# Reshaping an antibody Fv against archaeal ribosomal protein uS17

Target, the small ribosomal subunit protein uS17: MKKSQEDKVKVRDIGVDVTPPSEKCDDPHCPFHGVLSVRGAIIEGVVVSTRMQGTITVEREHQRYIPKYERFEKRTRRYFAHHPSCIKAAQGDTVKIMECRPLSKEVSFVVIERKG

Starting Fv: VH: DVQLQESGPSLVKPSQTLSLTCSVTGDSVRKNIWSWIRKFPGNRLEYMGYVNLSGSTTYNPSLKSRISITRDTSKNQYYLDLNSVTTEDTATYYCANDGDKYWGQGTLVTVSA VL: DIVLTQSPATLSVTPGNSVSLSCRASQSVDYQLHWYQQKSHESPRLLIKAADIRMSGIPSRFSGSGSGTDFTLSINSVETEDFGMYFCQQSMGDIPTFGGGTKLEIK

The site lies mostly on the target's strands, where hydrophobic Val46 and Val48 accompany charged Arg51, Glu59, Glu61 and Lys74, and it includes the loop from Lys88 to Gln91. Binder residues are marked VH or VL, and unmarked residues belong to the target. Numbering runs sequentially along each chain, following no antibody scheme.

Every structure and outcome here is a prediction, with no measurement behind it. Each design adds swaps to the template, the best design so far, which at first is the starting Fv.

## 1. VH G99N and VL Y31T

VH Gly99 in CDR-H3 grazes Gln91 and Gly92, while VL Tyr31 in CDR-L1 rests against Ser85 and Lys88. What happens when the first grows and the second shrinks?

Result: The pair is predicted to destabilize the complex greatly. No reliable pose emerges, so contacts cannot explain the loss. The template stays.

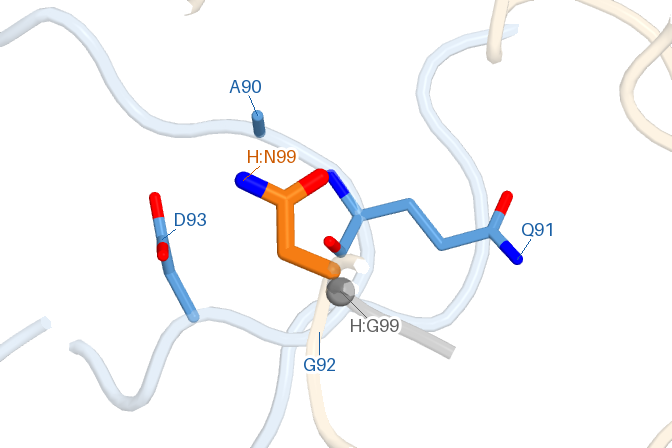
VH G99N near Gln91 and Gly92, with the old side chain gray, the new one orange and target residues blue. These views use one predicted model apiece and draw its polar contacts as dashes; only those that persist from model to model count as bonds in the text.

## 2. VH Y50S and VL D30Y

VH Tyr50 in CDR-H2 brushes Val48 and Gln91, and VL Asp30 hydrogen-bonds to Gln53. Does removing one ring and adding another matter?

Result: The change is predicted to be about neutral and is not kept. VH Ser50 has no stable contact, and VL Tyr30 lies against Gln53. The effects may be small, or may cancel.

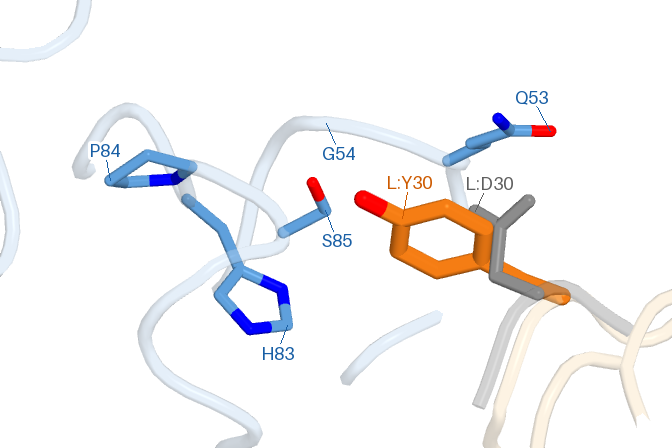
VL D30Y with Gln53, His83 and Ser85.

## 3. VH L53K and VL S91N

VH Leu53 packs against Val46, and VL Ser91 in CDR-L3 hydrogen-bonds through its backbone to Thr50. How do lysine and asparagine fare here?

Result: They are predicted to impair binding severely and are dropped. The complex cannot be modelled with confidence. A charge beside hydrophobic Val46 could be costly, but either swap may be responsible.

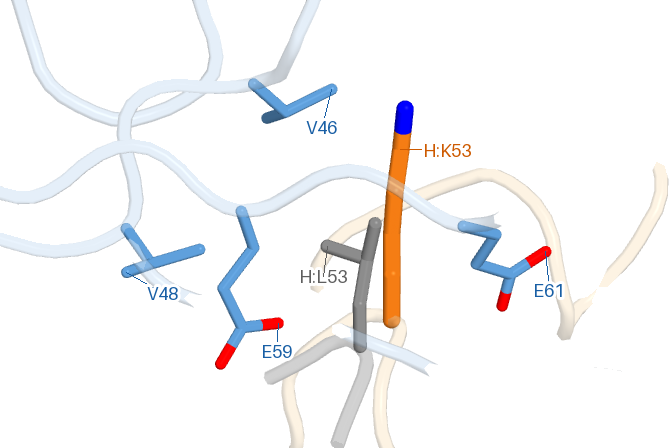
VH L53K with Val46, Val48, Glu59 and Glu61.

## 4. VH N52L, VH S56I and VL M92L

VH Asn52 sits against Val48, VH Ser56 skims Arg78, and VL Met92 meets Gln53. What do branched hydrocarbon side chains do in their place?

Result: This design is predicted to improve binding and becomes the template. VH Leu52 packs against both Val48 and Glu59, VH Ile56 still skims Arg78, and VL Leu92 only brushes Thr50 and Arg51. Elsewhere, VH Lys31 gains packing with Glu61, while VL Ser91 loses its bond to Thr50. Leucine plausibly suits nonpolar Val48 better than an amide does, though no swap is tested alone.

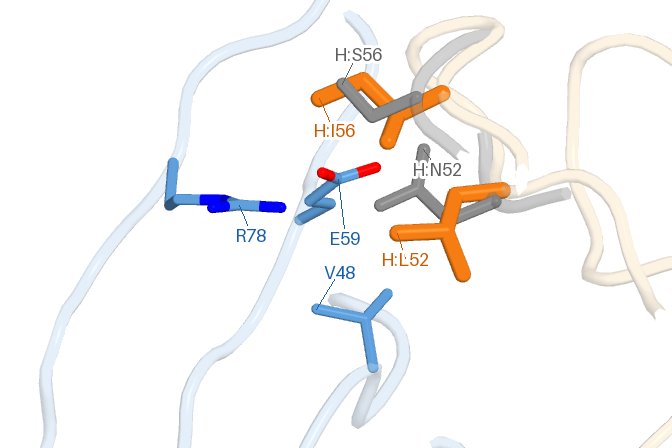
VH N52L and S56I with Val48, Glu59 and Arg78.

## 5. VH D98I and VL D30E

VH Asp98 hardly reaches Gly92, and VL Asp30 now lacks a consistent partner. What if one acid turns hydrophobic and the other lengthens?

Result: The combination is predicted to be deleterious, so the template stands. VH Ile98 packs against Gln91, and VL Glu30 finds no lasting contact. These contacts do not account for the decline.

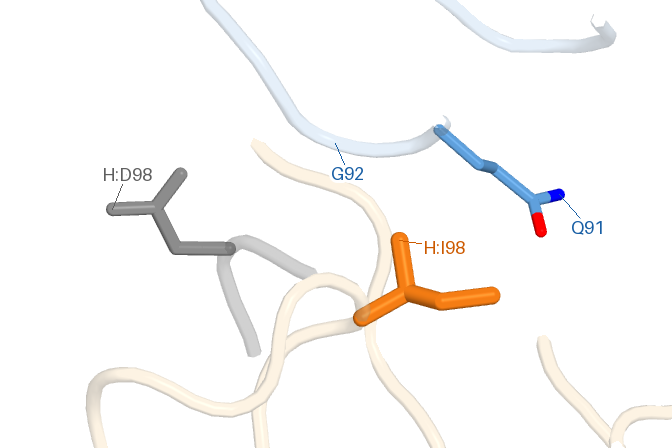
VH D98I near Gln91 and Gly92, with the old binder overlaid on the new pose.

## 6. VH I56G and VL Y31H

VH Ile56 lightly touches Arg78, while VL Tyr31 now hydrogen-bonds to His83 and leans on Lys88. Can glycine and histidine stand in?

Result: The swaps are predicted to destabilize the complex markedly and are discarded. VH Gly56 has no regular partner. VL His31 keeps Lys88 and bonds to the Ala89 backbone, but loses His83. A smaller, more polar ring may fit less well, or glycine may loosen CDR-H2.

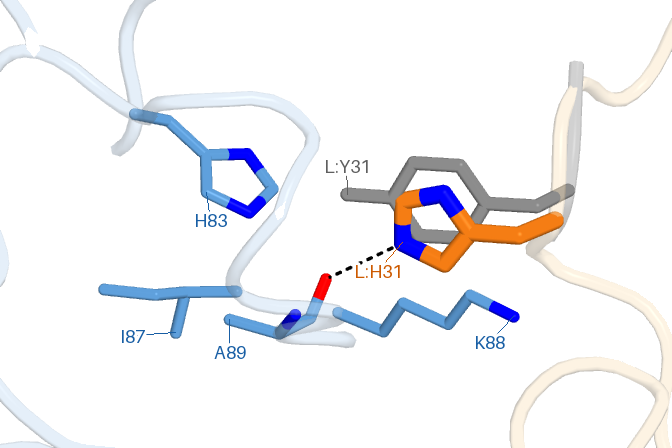
VL Y31H with His83, Lys88 and Ala89.

## 7. VH D98I, VL D30E and VL Y31F

VH Asp98 grazes Gly92, VL Asp30 has no firm contact, and VL Tyr31 engages His83 and Lys88. What follows if design 5 also loses that tyrosine's hydroxyl?

Result: The trio is predicted to impair binding, leaving the template unchanged. VH Ile98 meets Gln91, VL Glu30 bonds to the Gln53 backbone, and VL Phe31 rests on Ser85 and Lys88. Design 5 fares similarly, which suggests that the shared swaps matter more than the hydroxyl.

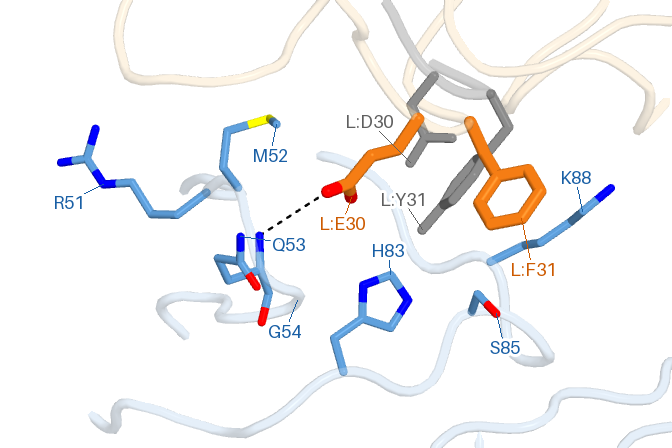
VL Y31F and D30E with Gln53, His83, Ser85 and Lys88.

## 8. VH K31I and VH G99L

VH Lys31 in CDR-H1 forms a salt bridge with Glu61, and VH Gly99 just reaches Gln91 and Gly92. How does the site respond to hydrophobic replacements?

Result: They are predicted to be strongly deleterious and are not retained. There is no trustworthy pose to inspect, so a lost charge pair and crowding near Gly92 remain guesses.

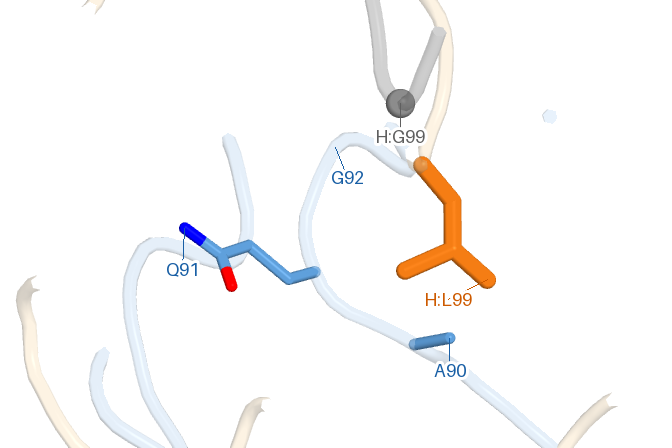
VH G99L with Ala90, Gln91 and Gly92.

## 9. VH N32G and VL Y31F

VH Asn32 has glancing contact with Val46 and Gly92, and VL Tyr31 bonds to His83 and lies along Lys88. What does trimming both do?

Result: It is predicted to stabilize the complex, and both swaps enter the template. VH Gly32 makes no persistent contact, while VL Phe31 packs against His83 and Lys88. VH Lys31 loses its packing with Glu61. The ring appears sufficient without its hydroxyl, although the gain could come from either swap.

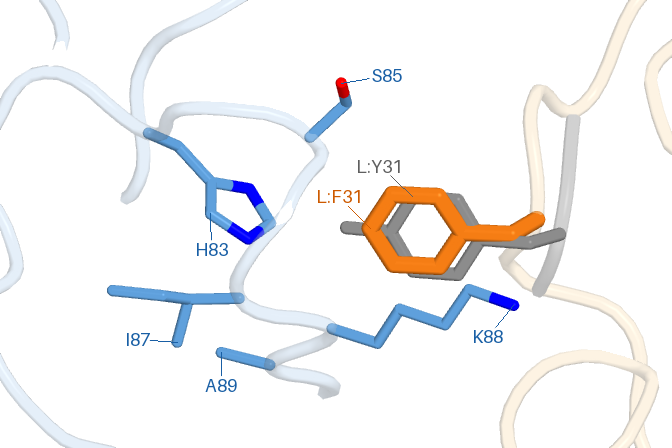
VL Y31F with His83, Ser85 and Lys88.

## 10. VH R30G, VL D94N and VL P96Y

VH Arg30 pairs with Glu61 and lies against the like-charged Lys74. VL Asp94 pairs with Arg51, and VL Pro96 brushes Gln91. What comes of removing both charges and adding a ring?

Result: This is predicted to impair binding greatly, and the template holds. VH Gly30 scarcely reaches the target, and VL Asn94 bonds to Arg51 through its own backbone. VL Tyr96 packs and hydrogen-bonds with Gln91, while VH Tyr50 loses its bond there. Losing the salt bridges probably outweighs the new contacts.

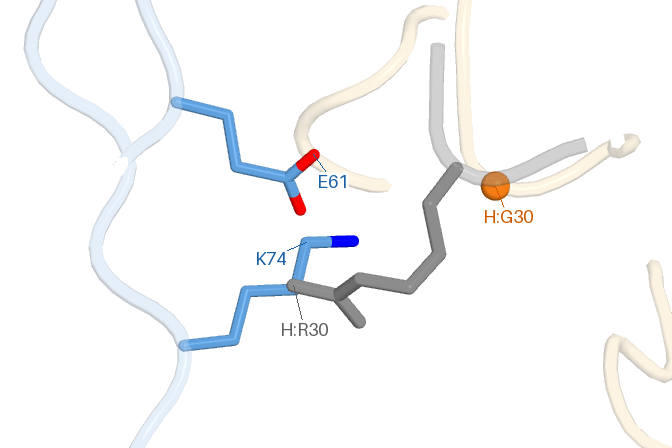
VH R30G with Glu61 and Lys74.

## 11. VH L53P, VH D100N and VL F31I

VH Leu53 contacts Val46 and Glu59, VH Asp100 has no settled partner, and VL Phe31 contacts His83 and Lys88. Do different hydrophobic shapes and a neutralized acid change anything?

Result: The design is predicted to destabilize the complex and is set aside. VH Pro53 merely skims Val48, Glu59 and Thr76, VH Asn100 remains unengaged, and VL Ile31 keeps only Lys88. Reduced packing is a likely cause, suggesting that shape matters along with hydrophobicity.

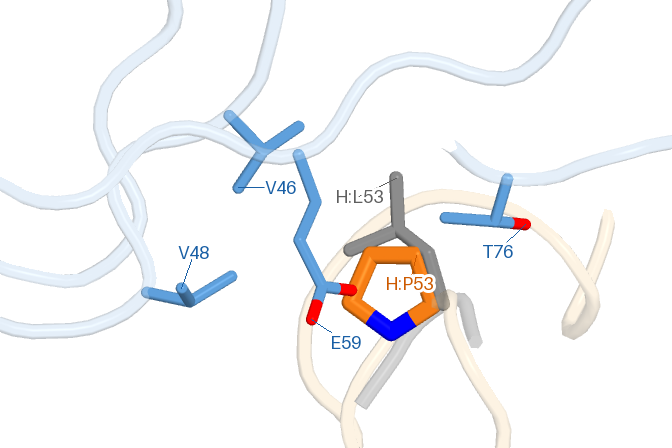
VH L53P with Val46, Val48, Glu59 and Thr76.

## 12. VH D98I and VL I95N

VH Asp98 faintly touches Gly92, and VL Ile95 in CDR-L3 has no sustained target contact. How does VH D98I fare in this company?

Result: The pair is predicted to be beneficial and gives the new template. VH Ile98 again packs against Gln91. VL Asn95 has no steady partner, but VL Leu92 now meets Arg51 and Met52, and VL Gly93 forms a backbone-to-backbone hydrogen bond with Thr50. CDR-L3 may have settled differently. Both the template and the accompanying swaps differ from designs 5 and 7, so the contribution of VH Ile98 stays unclear.

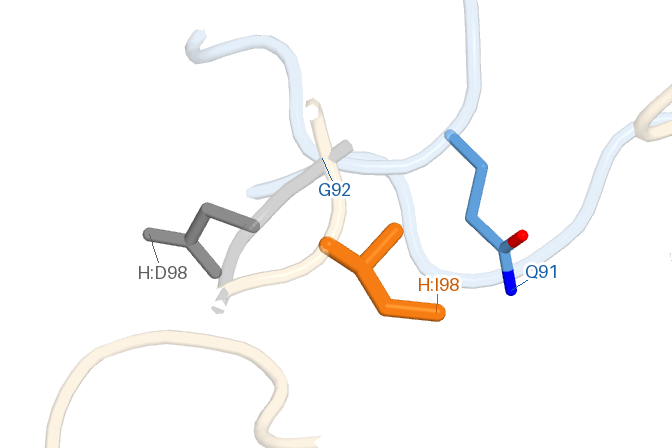
VH D98I with Gln91 and Gly92.

## 13. VH R30M and VL G93Q

VH Arg30 bridges to Glu61 close to Lys74, and VL Gly93 bonds to the Thr50 backbone. What do long, uncharged side chains bring?

Result: They are predicted to be roughly neutral and are not adopted. VH Met30 grazes Glu61 and Lys74, VL Gln93 grazes Arg51, and the VL Leu92 backbone takes over bonding to Thr50. Relief from repulsion by Lys74 may offset the lost salt bridge.

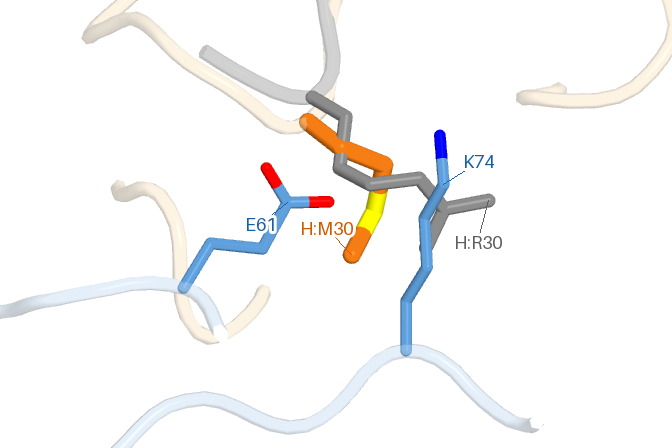
VH R30M with Glu61 and Lys74.

## 14. VH I33T and VH S54L

VH Ile33 covers Val46 and Val48. VH Ser54 touches Thr76 and hydrogen-bonds to Glu59 through both backbone and side chain. What if these positions trade polarity?

Result: The exchange is predicted to be highly deleterious, so the template remains. VH Thr33 barely reaches Val46, and VH Leu54 keeps Thr76 but has no bonds to Glu59. VH Leu53 also loses its packing with Val46. Uncovering the valines and releasing Glu59 could each contribute.

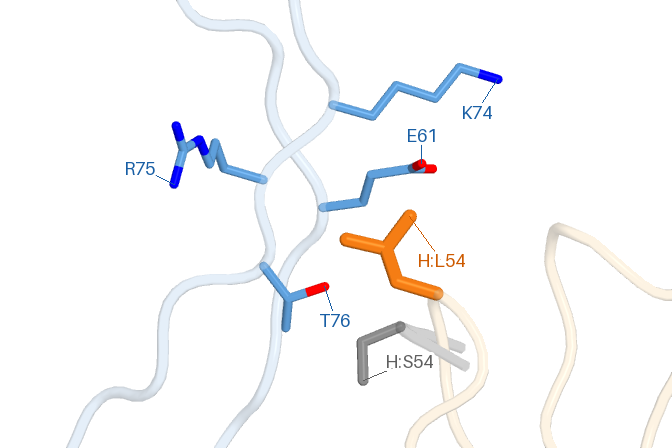
VH S54L near Glu61, Lys74 and Thr76, with the old binder overlaid on the new pose.

## 15. VH R30K, VH Y50W and VH I56L

VH Arg30 pairs with Glu61, VH Tyr50 hydrogen-bonds to Gln91, and VH Ile56 brushes Arg78. Are their close chemical relatives interchangeable with them?

Result: These swaps are predicted to impair binding and are left behind. VH Lys30 loses the salt bridge yet stays near Lys74, VH Trp50 only skims Gln91, and VH Leu56 has no stable contact. The design seems to give up polar attractions while keeping a repulsion.

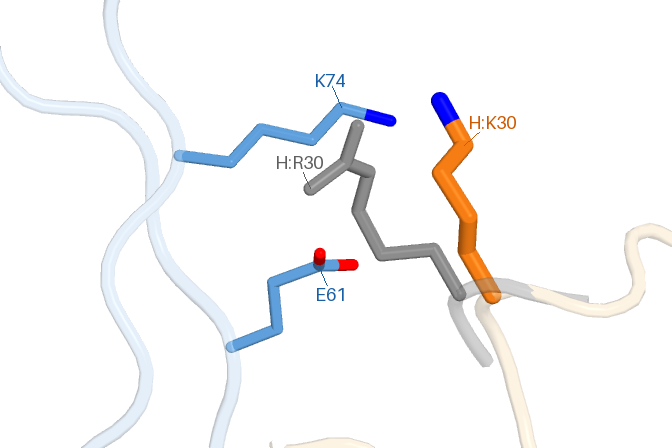
VH R30K with Glu61 and Lys74.

## 16. VH S54G, VH G99N and VH K101L

VH Ser54 bonds to Glu59, while VH Gly99 and VH Lys101 lightly touch Gln91 and Gly116, respectively. What follows from altering CDR-H2 and CDR-H3 together?

Result: The set is predicted to destabilize the complex and is not carried forward. VH Gly54 loses the Glu59 bonds, VH Leu101 is unengaged, and VL Asp94 lets go of Ser49 and Arg51. VH Asn99 packs against Gly92 and bonds to its backbone, so a side chain can fit here, but that apparently does not repay the losses.

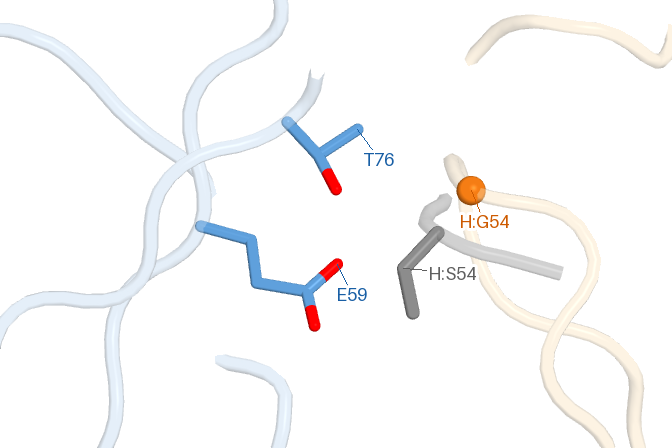
VH S54G with Glu59 and Thr76.

## 17. VH S54H and VL D94W

VH Ser54 engages Glu59 and Thr76, while VL Asp94 hydrogen-bonds to Ser49 and pairs with Arg51. How do aromatic rings compare?

Result: They are predicted to be deleterious, and the template is retained. VH His54 keeps Thr76 and a side-chain bond to Glu59, but not the backbone bond. VL Trp94 lies against Val48 and Ser49. Its packing probably cannot make up for the missing polar contacts.

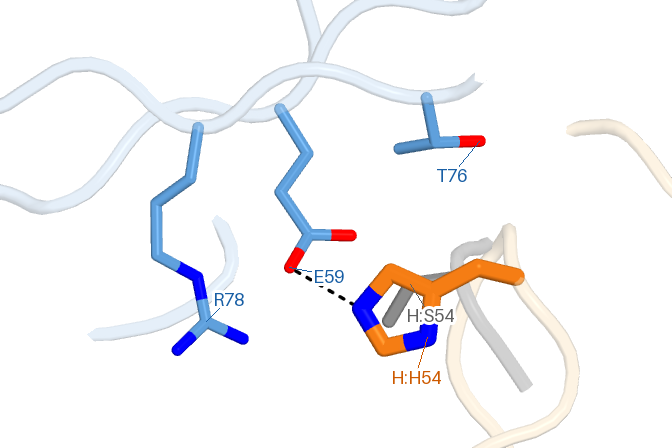
VH S54H with Glu59, Thr76 and Arg78.

## The best design and what the target wants

Design 12 is the best overall: VH: DVQLQESGPSLVKPSQTLSLTCSVTGDSVRKGIWSWIRKFPGNRLEYMGYVLLSGITTYNPSLKSRISITRDTSKNQYYLDLNSVTTEDTATYYCANIGDKYWGQGTLVTVSA VL: DIVLTQSPATLSVTPGNSVSLSCRASQSVDFQLHWYQQKSHESPRLLIKAADIRMSGIPSRFSGSGSGTDFTLSINSVETEDFGMYFCQQSLGDNPTFGGGTKLEIK

It carries VH N32G, N52L, S56I and D98I, with VL Y31F, M92L and I95N. Together they are predicted to improve binding greatly over the start, and the modelled interface is moderately confident.

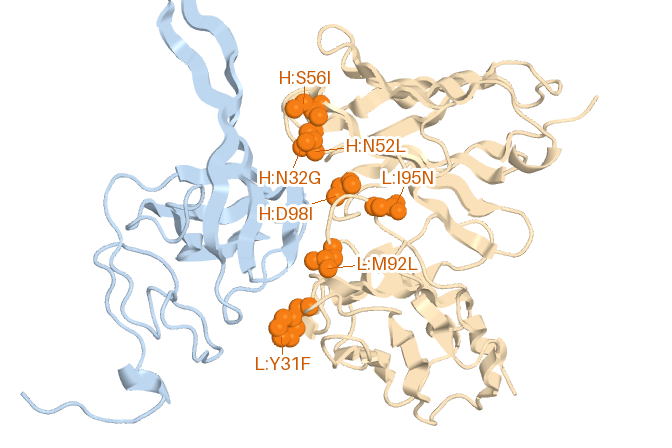
The whole final complex, with the target pale blue, the binder pale orange and side chains that differ from the start as orange spheres.

Because the swaps come in groups, preferences at single positions are inferences. The predictions favor branched hydrophobic side chains over Val46 and Val48, supplied by VH Ile33, VH Leu52 and VH Leu53. Beside Lys88 they favor a six-membered aromatic ring at VL position 31, with no need for a hydroxyl. At Gln91, VH Tyr50 offers a hydrogen bond and VH Ile98 adds packing, though the latter is part of a predicted gain only alongside VL Asn95.

The favored polar contacts are small VH Ser54 bonding to Glu59, acidic VL Asp94 meeting Ser49 and Arg51, and the CDR-L3 backbone bonding to Thr50. VH Arg30 pairs with Glu61, although methionine appears tolerable there. VL Gln32 bonds to the Ala89 backbone, and VL Lys49 and VL Asp52 pair with Asp93 and Lys88, but no swap tests them.

The predictions disfavor designs that put charged or polar residues in place of VH Ile33 or VH Leu53, bring proline into VH position 53, replace VH Ser54 or VL Asp94, or shrink or remove the ring at VL position 31. Replacing VH Gly99 also calls for caution, since every design that does so is predicted to impair binding.